The target was an allene oxide cyclase barrel-like domain-containing protein from Streptomyces.

Target sequence: MSKVTNSGTGDTSGLPELSILDGRHRLAVHGLTIHQDSFTIRYTITPPLPGGDDEASILLFLEAEDDLGRTYSDWGGAFGRSPDGTHTDGSITGQPAVAAGAGEIRARITFLRDGEEFPYALTLPLP

Starting nanobody, numbered sequentially along the chain: QVQLVESGGGLVQPGGSLRLSCAASGFSFEDSGRKNIGWFRQAPGQGLEAVAAIFGDGGSTYYADSVKGRFTISRDNSKNTLYLQMNSLRAEDTAVYYCAAVTYYGGRLMFYLDYWGQGTLVTVSS

Predicted structure:
Amino acid sequence: MSKVTNSGTGDTSGLPELSILDGRHRLAVHGLTIHQDSFTIRYTITPPLPGGDDEASILLFLEAEDDLGRTYSDWGGAFGRSPDGTHTDGSITGQPAVAAGAGEIRARITFLRDGEEFPYALTLPLP
Amino acid sequence: QVQLVESGGGLVQPGGSLRLSCAASGFSFEDSGRKNIGWFRQAPGQGLEAVAAIFGDGGSTYYADSVKGRFTISRDNSKNTLYLQMNSLRAEDTAVYYCAAVTYYGGRLMFYLDYWGQGTLVTVSS
């Protein structure tokens, strides 16, 4: 299922959950993992995003800052259907390393579909 | 069912070589919207790292700085297979490697899989 180690957020209750893409899907954040040089947001989308040959591209990109006013660049990510096909599992990574003393990441995740942007705001507490 | 299945990982000493394969089934690279394909990896305790990608039928390529000059991506459309030749392997290359369709926009790569599979494990250890 998840390809990212959950570093101190073993319970995902209370993490953001959003109606997305004109209300057709629900995005739920399941973790924020802090790495030496980056951080990764893990999420699910239910029902799964469209796939196969007739859905050529959906792009997710990240804009992020912390409560200390530092900004983080989108590094990219990956997403795909769960092995049982019931949802999309995904992750997206921001760089550089999370600043010492930061208490939260303020993220904007934008879906780009057929040239149309769907931005969504999230606030993720840091451990 | 559309699938990309990775193989070719294993245990290798530093300085060694491996070739990874990614076999596509249920679609053709030439006949689908999946003309941009690449490799990403995840080391223990690390985020995702894009490794290499090959774009369109003409073969524009991307390589992460960490692998330039050591890794070569290629594609054999007649076998519907993507390859990653990995030479001069280092301990830092230890990771699970995945292949997936990819979109490139604004200097970033987003990989999308038909479903999350196991990947193929490369371990570089002396």

All structures and binding outcomes here were computed predictions, not experimental measurements.

The first trial, R108H with M110L in the binder's CDR3, was predicted to destabilize the complex severely. R108 had rested against target F61 and formed a salt bridge with D74, while M110 had covered target L59, L60 and G77 to F79. The variant could not be docked reliably, and either the lost charge or the shorter, branched side chain may have been responsible.

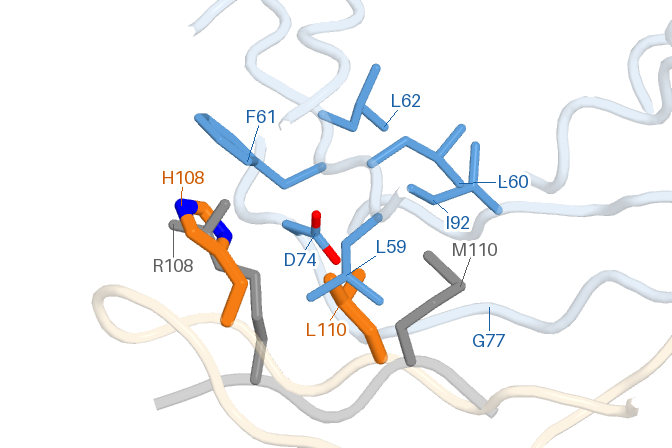
R108H and M110L, with old side chains in gray, new ones in orange and target residues, including L60, F61 and D74, in blue. Each close-up shows one of several predicted models, with close polar atoms joined by dashes; the text follows the consensus of the predictions, so the two can differ.

Trial 2 combined Y105W and L113Y in CDR3, and predicted binding was much weaker. Y105 had leaned on target L59 and L112, and L113 had paired its backbone with target F79. No dependable pose emerged to show which larger side chain was the problem.

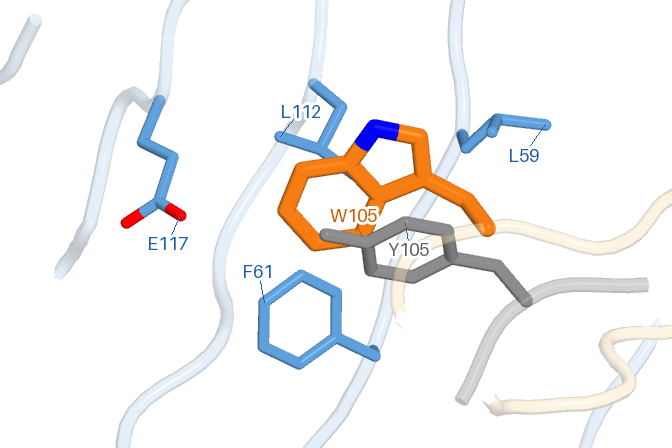
Y105W beside target L59, F61 and L112.

With R34Y and Y105M in trial 3, predicted affinity decreased sharply. The pair removed a CDR1 salt bridge to target D53 and the ring that had met target L59 and L112. Either loss could have mattered, and the binder's placement became uncertain.

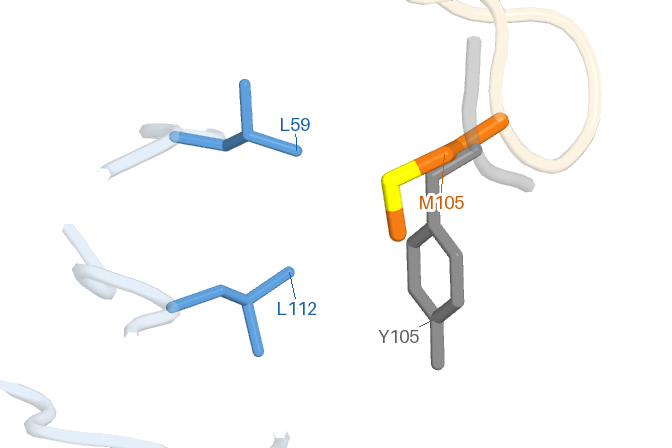
Y105M beside target L59 and L112.

Trial 4, G33N with Y105T, was predicted to be strongly deleterious. G33 in CDR1 had only grazed target D53, and threonine probably could not reach the target leucines as tyrosine had. With no trustworthy pose and both changed together, the cause stayed open.

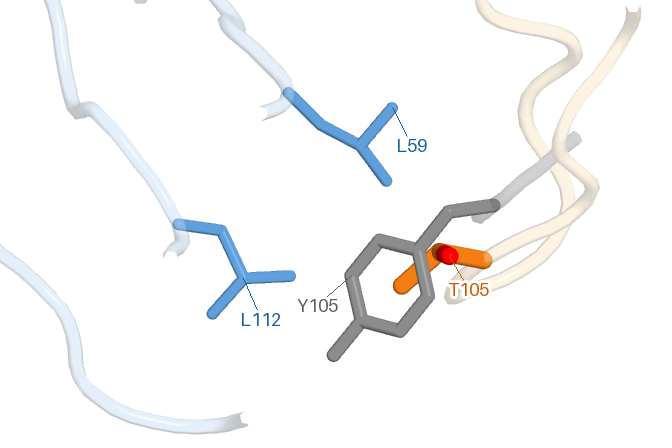
Y105T with target L59 and L112.

Trial 5 made T103R alone, and predicted binding was weaker. This CDR3 threonine had held no stable target contact and the variant had no reliable pose, so the contacts offered no explanation.

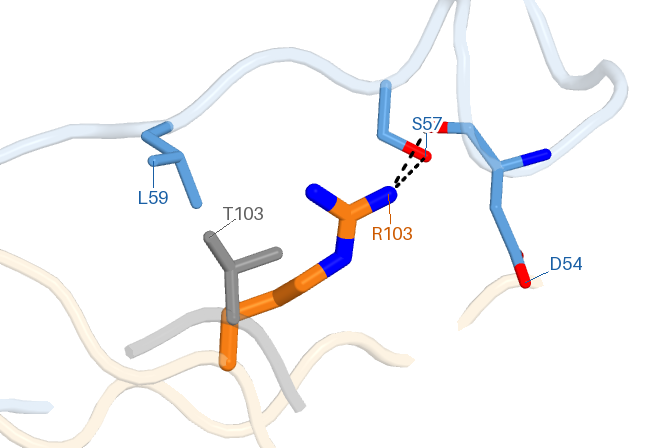
T103R near target D54, S57 and L59.

F111W, in trial 6, was predicted to destabilize the complex greatly. F111 in CDR3 had lain over target A78, its backbone hydrogen-bonded to those of G77 and F79. Tryptophan could in principle do the same, yet in this background no convincing complex was modelled.

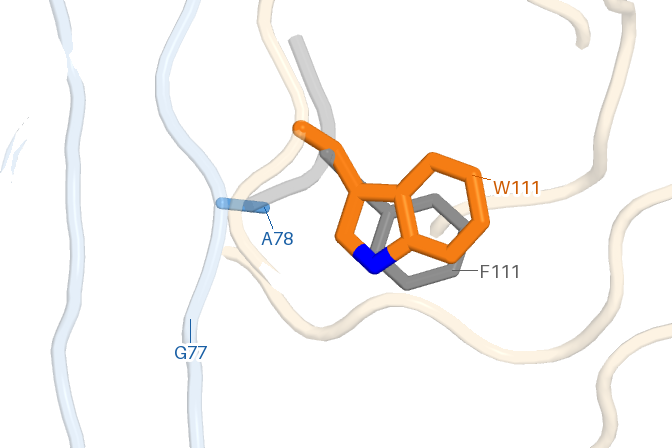
F111W over target G77 and A78.

In trial 7, S32A lowered predicted affinity steeply. The CDR1 serine had merely brushed target D53, which hardly explained why removing its hydroxyl left the whole pose in doubt.

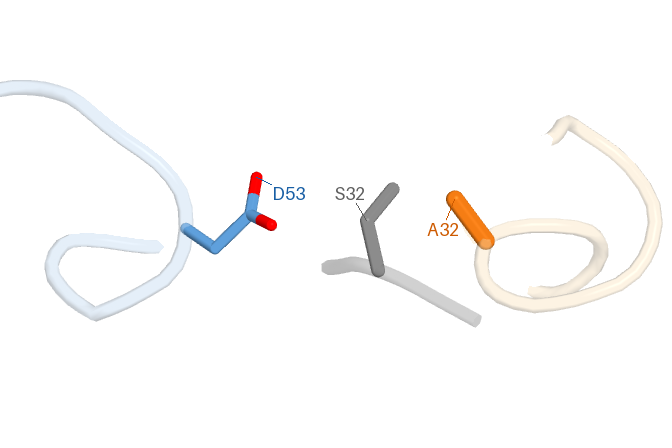
S32A near target D53, with the variant overlaid on the earlier design's pose.

Trial 8 paired F111I with L113F and gave far weaker predicted binding. Both positions had made backbone hydrogen bonds to the target strand carrying F79. The new side chains may have disturbed that pairing, but the model was too uncertain to tell. The starting design remained the running best.

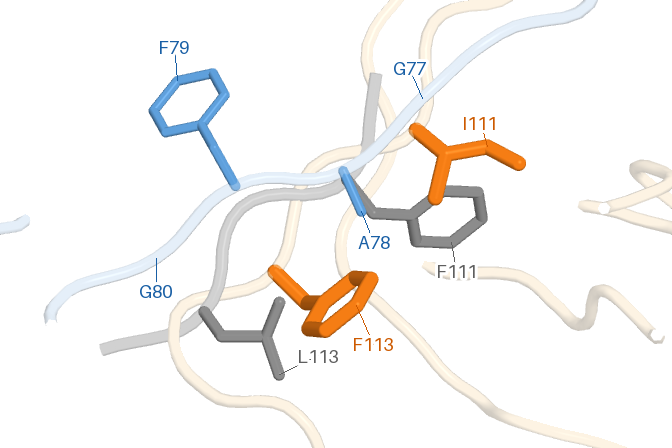
F111I and L113F along target G77 to G80.

Trial 9, L109N in CDR3, was predicted to stabilize the complex greatly and became the running best. Asparagine kept leucine's backbone pairing with target G77 and added a hydrogen bond to the backbone of W75. An amide suits exposed backbone at a strand edge, which plausibly explained the gain. The pose also shifted: binder Q46, L48 and Y112 picked up target T33, S91 and G80 respectively, while the framework let go of target H35 and W75.

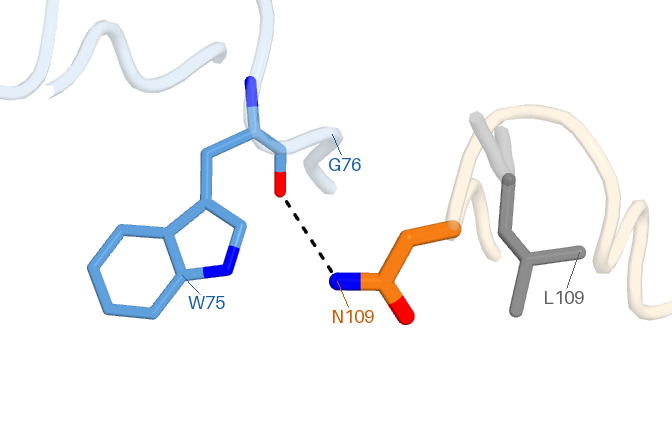
L109N beside target W75 and G76.

Predicted affinity increased with G58D and F111W in trial 10, and both were carried forward. Position 58 in CDR2 had no persistent target contact before or after, and W111 reproduced the phenylalanine's contacts with target G77, A78 and F79. Elsewhere, binder D114 bonded to the backbone of target E55, binder G45 replaced Q46 on target T33, and binder F40 left target A78. Given trial 6, tryptophan's acceptance may have depended on N109 or D58, and neither new mutation could be credited alone.

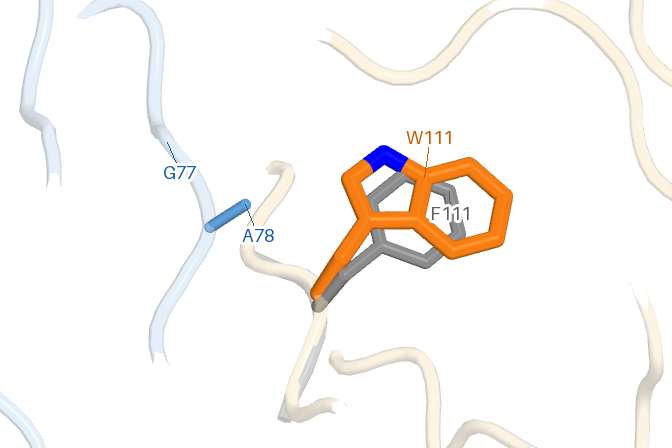
F111W against target G77 and A78.

Trial 11 added I37L and T103R, which were predicted to be deleterious. Position 37 in CDR1 still made no lasting target contact. T103 had by now acquired a hydrogen bond to the backbone of target D54, and arginine bonded to G52 instead. Binder K35, Y112 and Y105 lost contacts with target D54, E55 and A56 respectively, suggesting a poorer hold on that loop.

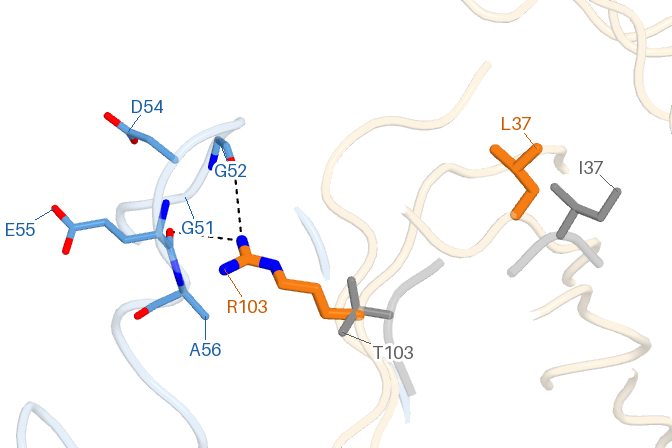
I37L and T103R with target G52, D54, E55 and A56.

R108M, in trial 12, was predicted to be neutral and was not kept. Packing moved from target F61 to L59. In the running best, R108 no longer had its salt bridge to target D74, so methionine apparently just traded one nonpolar contact for another.

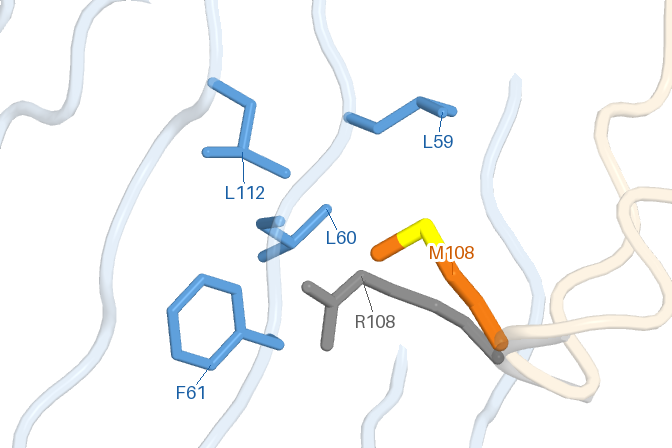
R108M near target L59 and F61.

Trial 13 introduced M110Q, and predicted binding became much weaker. Methionine had nestled among target L60, G77, A78, F79 and I92, whereas glutamine kept only G77. A polar amide was probably a poor match for this hydrophobic patch. Bonds to target D54 and A56 also disappeared, although binder Y112 reached target G51 and G52.

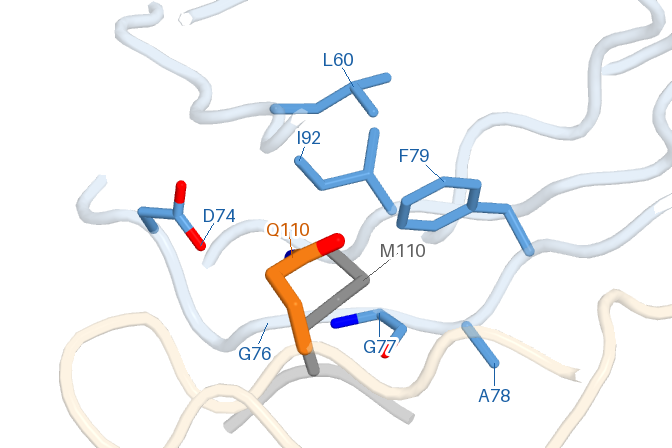
M110Q among target L60, G77, F79 and I92.

Together, T103R and Y112L in trial 14 were predicted to be beneficial, giving a new running best. R103 bonded to the backbone of target E55 as well as D54. Y112 in CDR3 had spread over target E55, A56, F79 and G80, while leucine touched only F79. Binder Y105 switched from target A56 to S57 and binder D114 gained a bond to target G52, though the salt bridge from binder K35 to target D54 broke. Since T103R had fared worse alongside Y112, the smaller leucine may have made room for arginine at the loop, but Y112L was not tested alone.

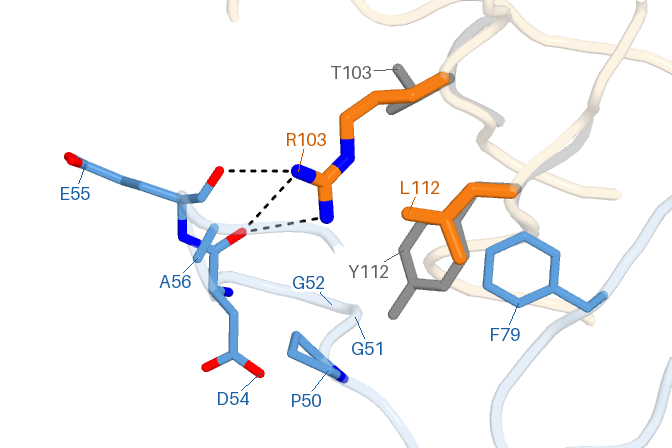
T103R and Y112L with target D54, E55, A56 and F79.

In trial 15, R103D decreased predicted affinity. The bonds to the backbone of target D54 and E55 vanished, aspartate found no stable partner, and binder D114 released target G52. A short, negative side chain was presumably ill suited to this acidic loop.

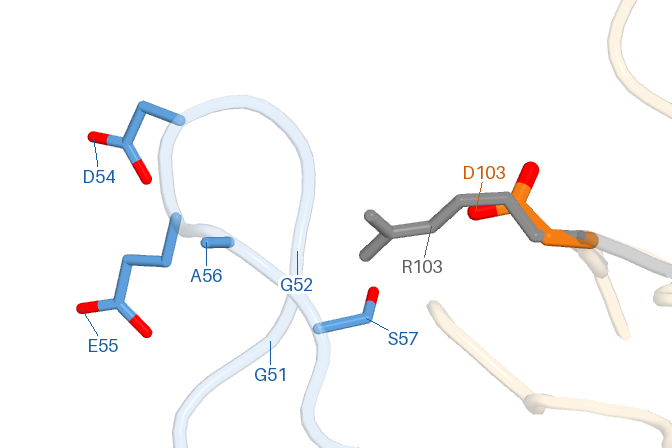
R103D near target G52, D54 and E55.

Trial 16, Y115R in CDR3, was predicted to destabilize the complex. The tyrosine had lain against target G52 and hydrogen-bonded to both the backbone and side chain of D53. Arginine held none of these, suggesting that complementary charge could not replace the ring's fit.

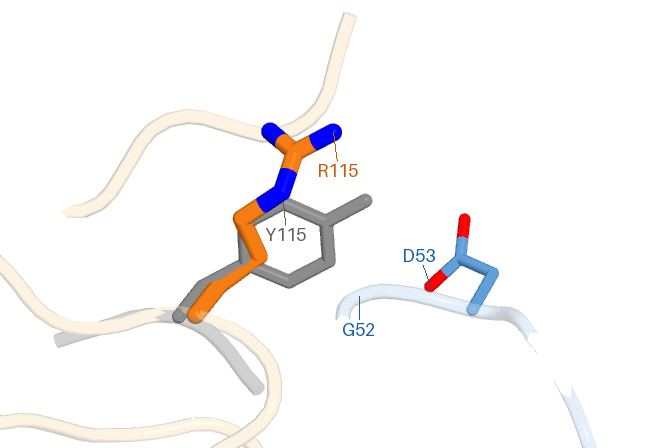
Y115R beside target G52 and D53.

N109H with W111L, in trial 17, was predicted to be highly deleterious. N109 had engaged target W75, G76 and G77, and W111 had continued along the strand to F79. The variant could not be placed with confidence, and the loss of the amide, the indole or both may have loosened the pairing.

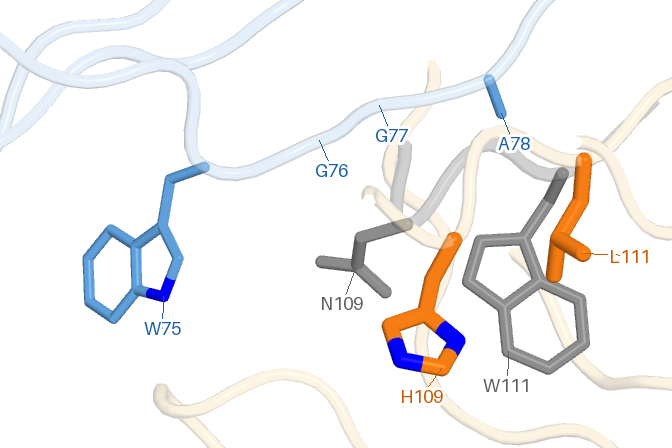
N109H and W111L along target W75 to A78.

The best design overall came from trial 14 and carried G58D, T103R, L109N, F111W and Y112L. Its interface was confidently modelled, and its predicted binding was far stronger than the starting design's.

Final sequence: QVQLVESGGGLVQPGGSLRLSCAASGFSFEDSGRKNIGWFRQAPGQGLEAVAAIFGDDGSTYYADSVKGRFTISRDNSKNTLYLQMNSLRAEDTAVYYCAAVRYYGGRNMWLLDYWGQGTLVTVSS

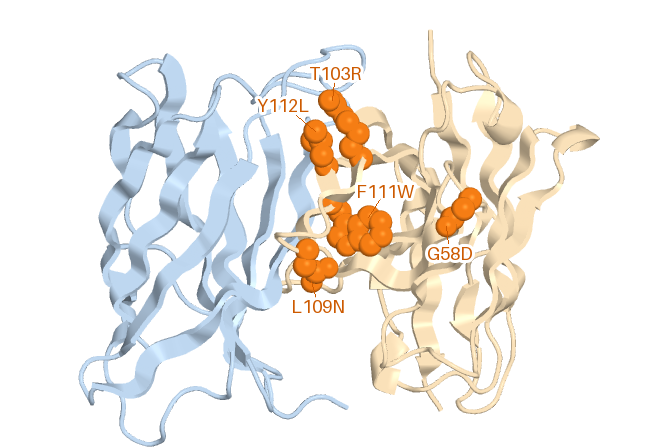
The whole final complex, with the target in pale blue, the binder in pale orange and side chains that differ from the start as orange spheres.

The predictions favored a CDR3 that paired its backbone, at 109, 111 and 113, with target G77 and F79. Along that stretch they preferred asparagine at 109 to bond with the backbone of target W75, methionine at 110 for the patch around target L60 and I92, and an aromatic at 111 over target A78, with tryptophan accepted only alongside N109 and D58. Binder Y105 covered target L59, and either arginine or methionine served at 108 after the pose shifted. The target's acidic G52 to E55 loop was best held largely through its backbone, by binder D114, Y115 and R103, the last in company with L112. Framework G45, L48 and W116 completed the interface. The predictions argued against glutamine at 110, aspartate at 103, arginine at 115, and adding positive charge near the loop without regard to fit.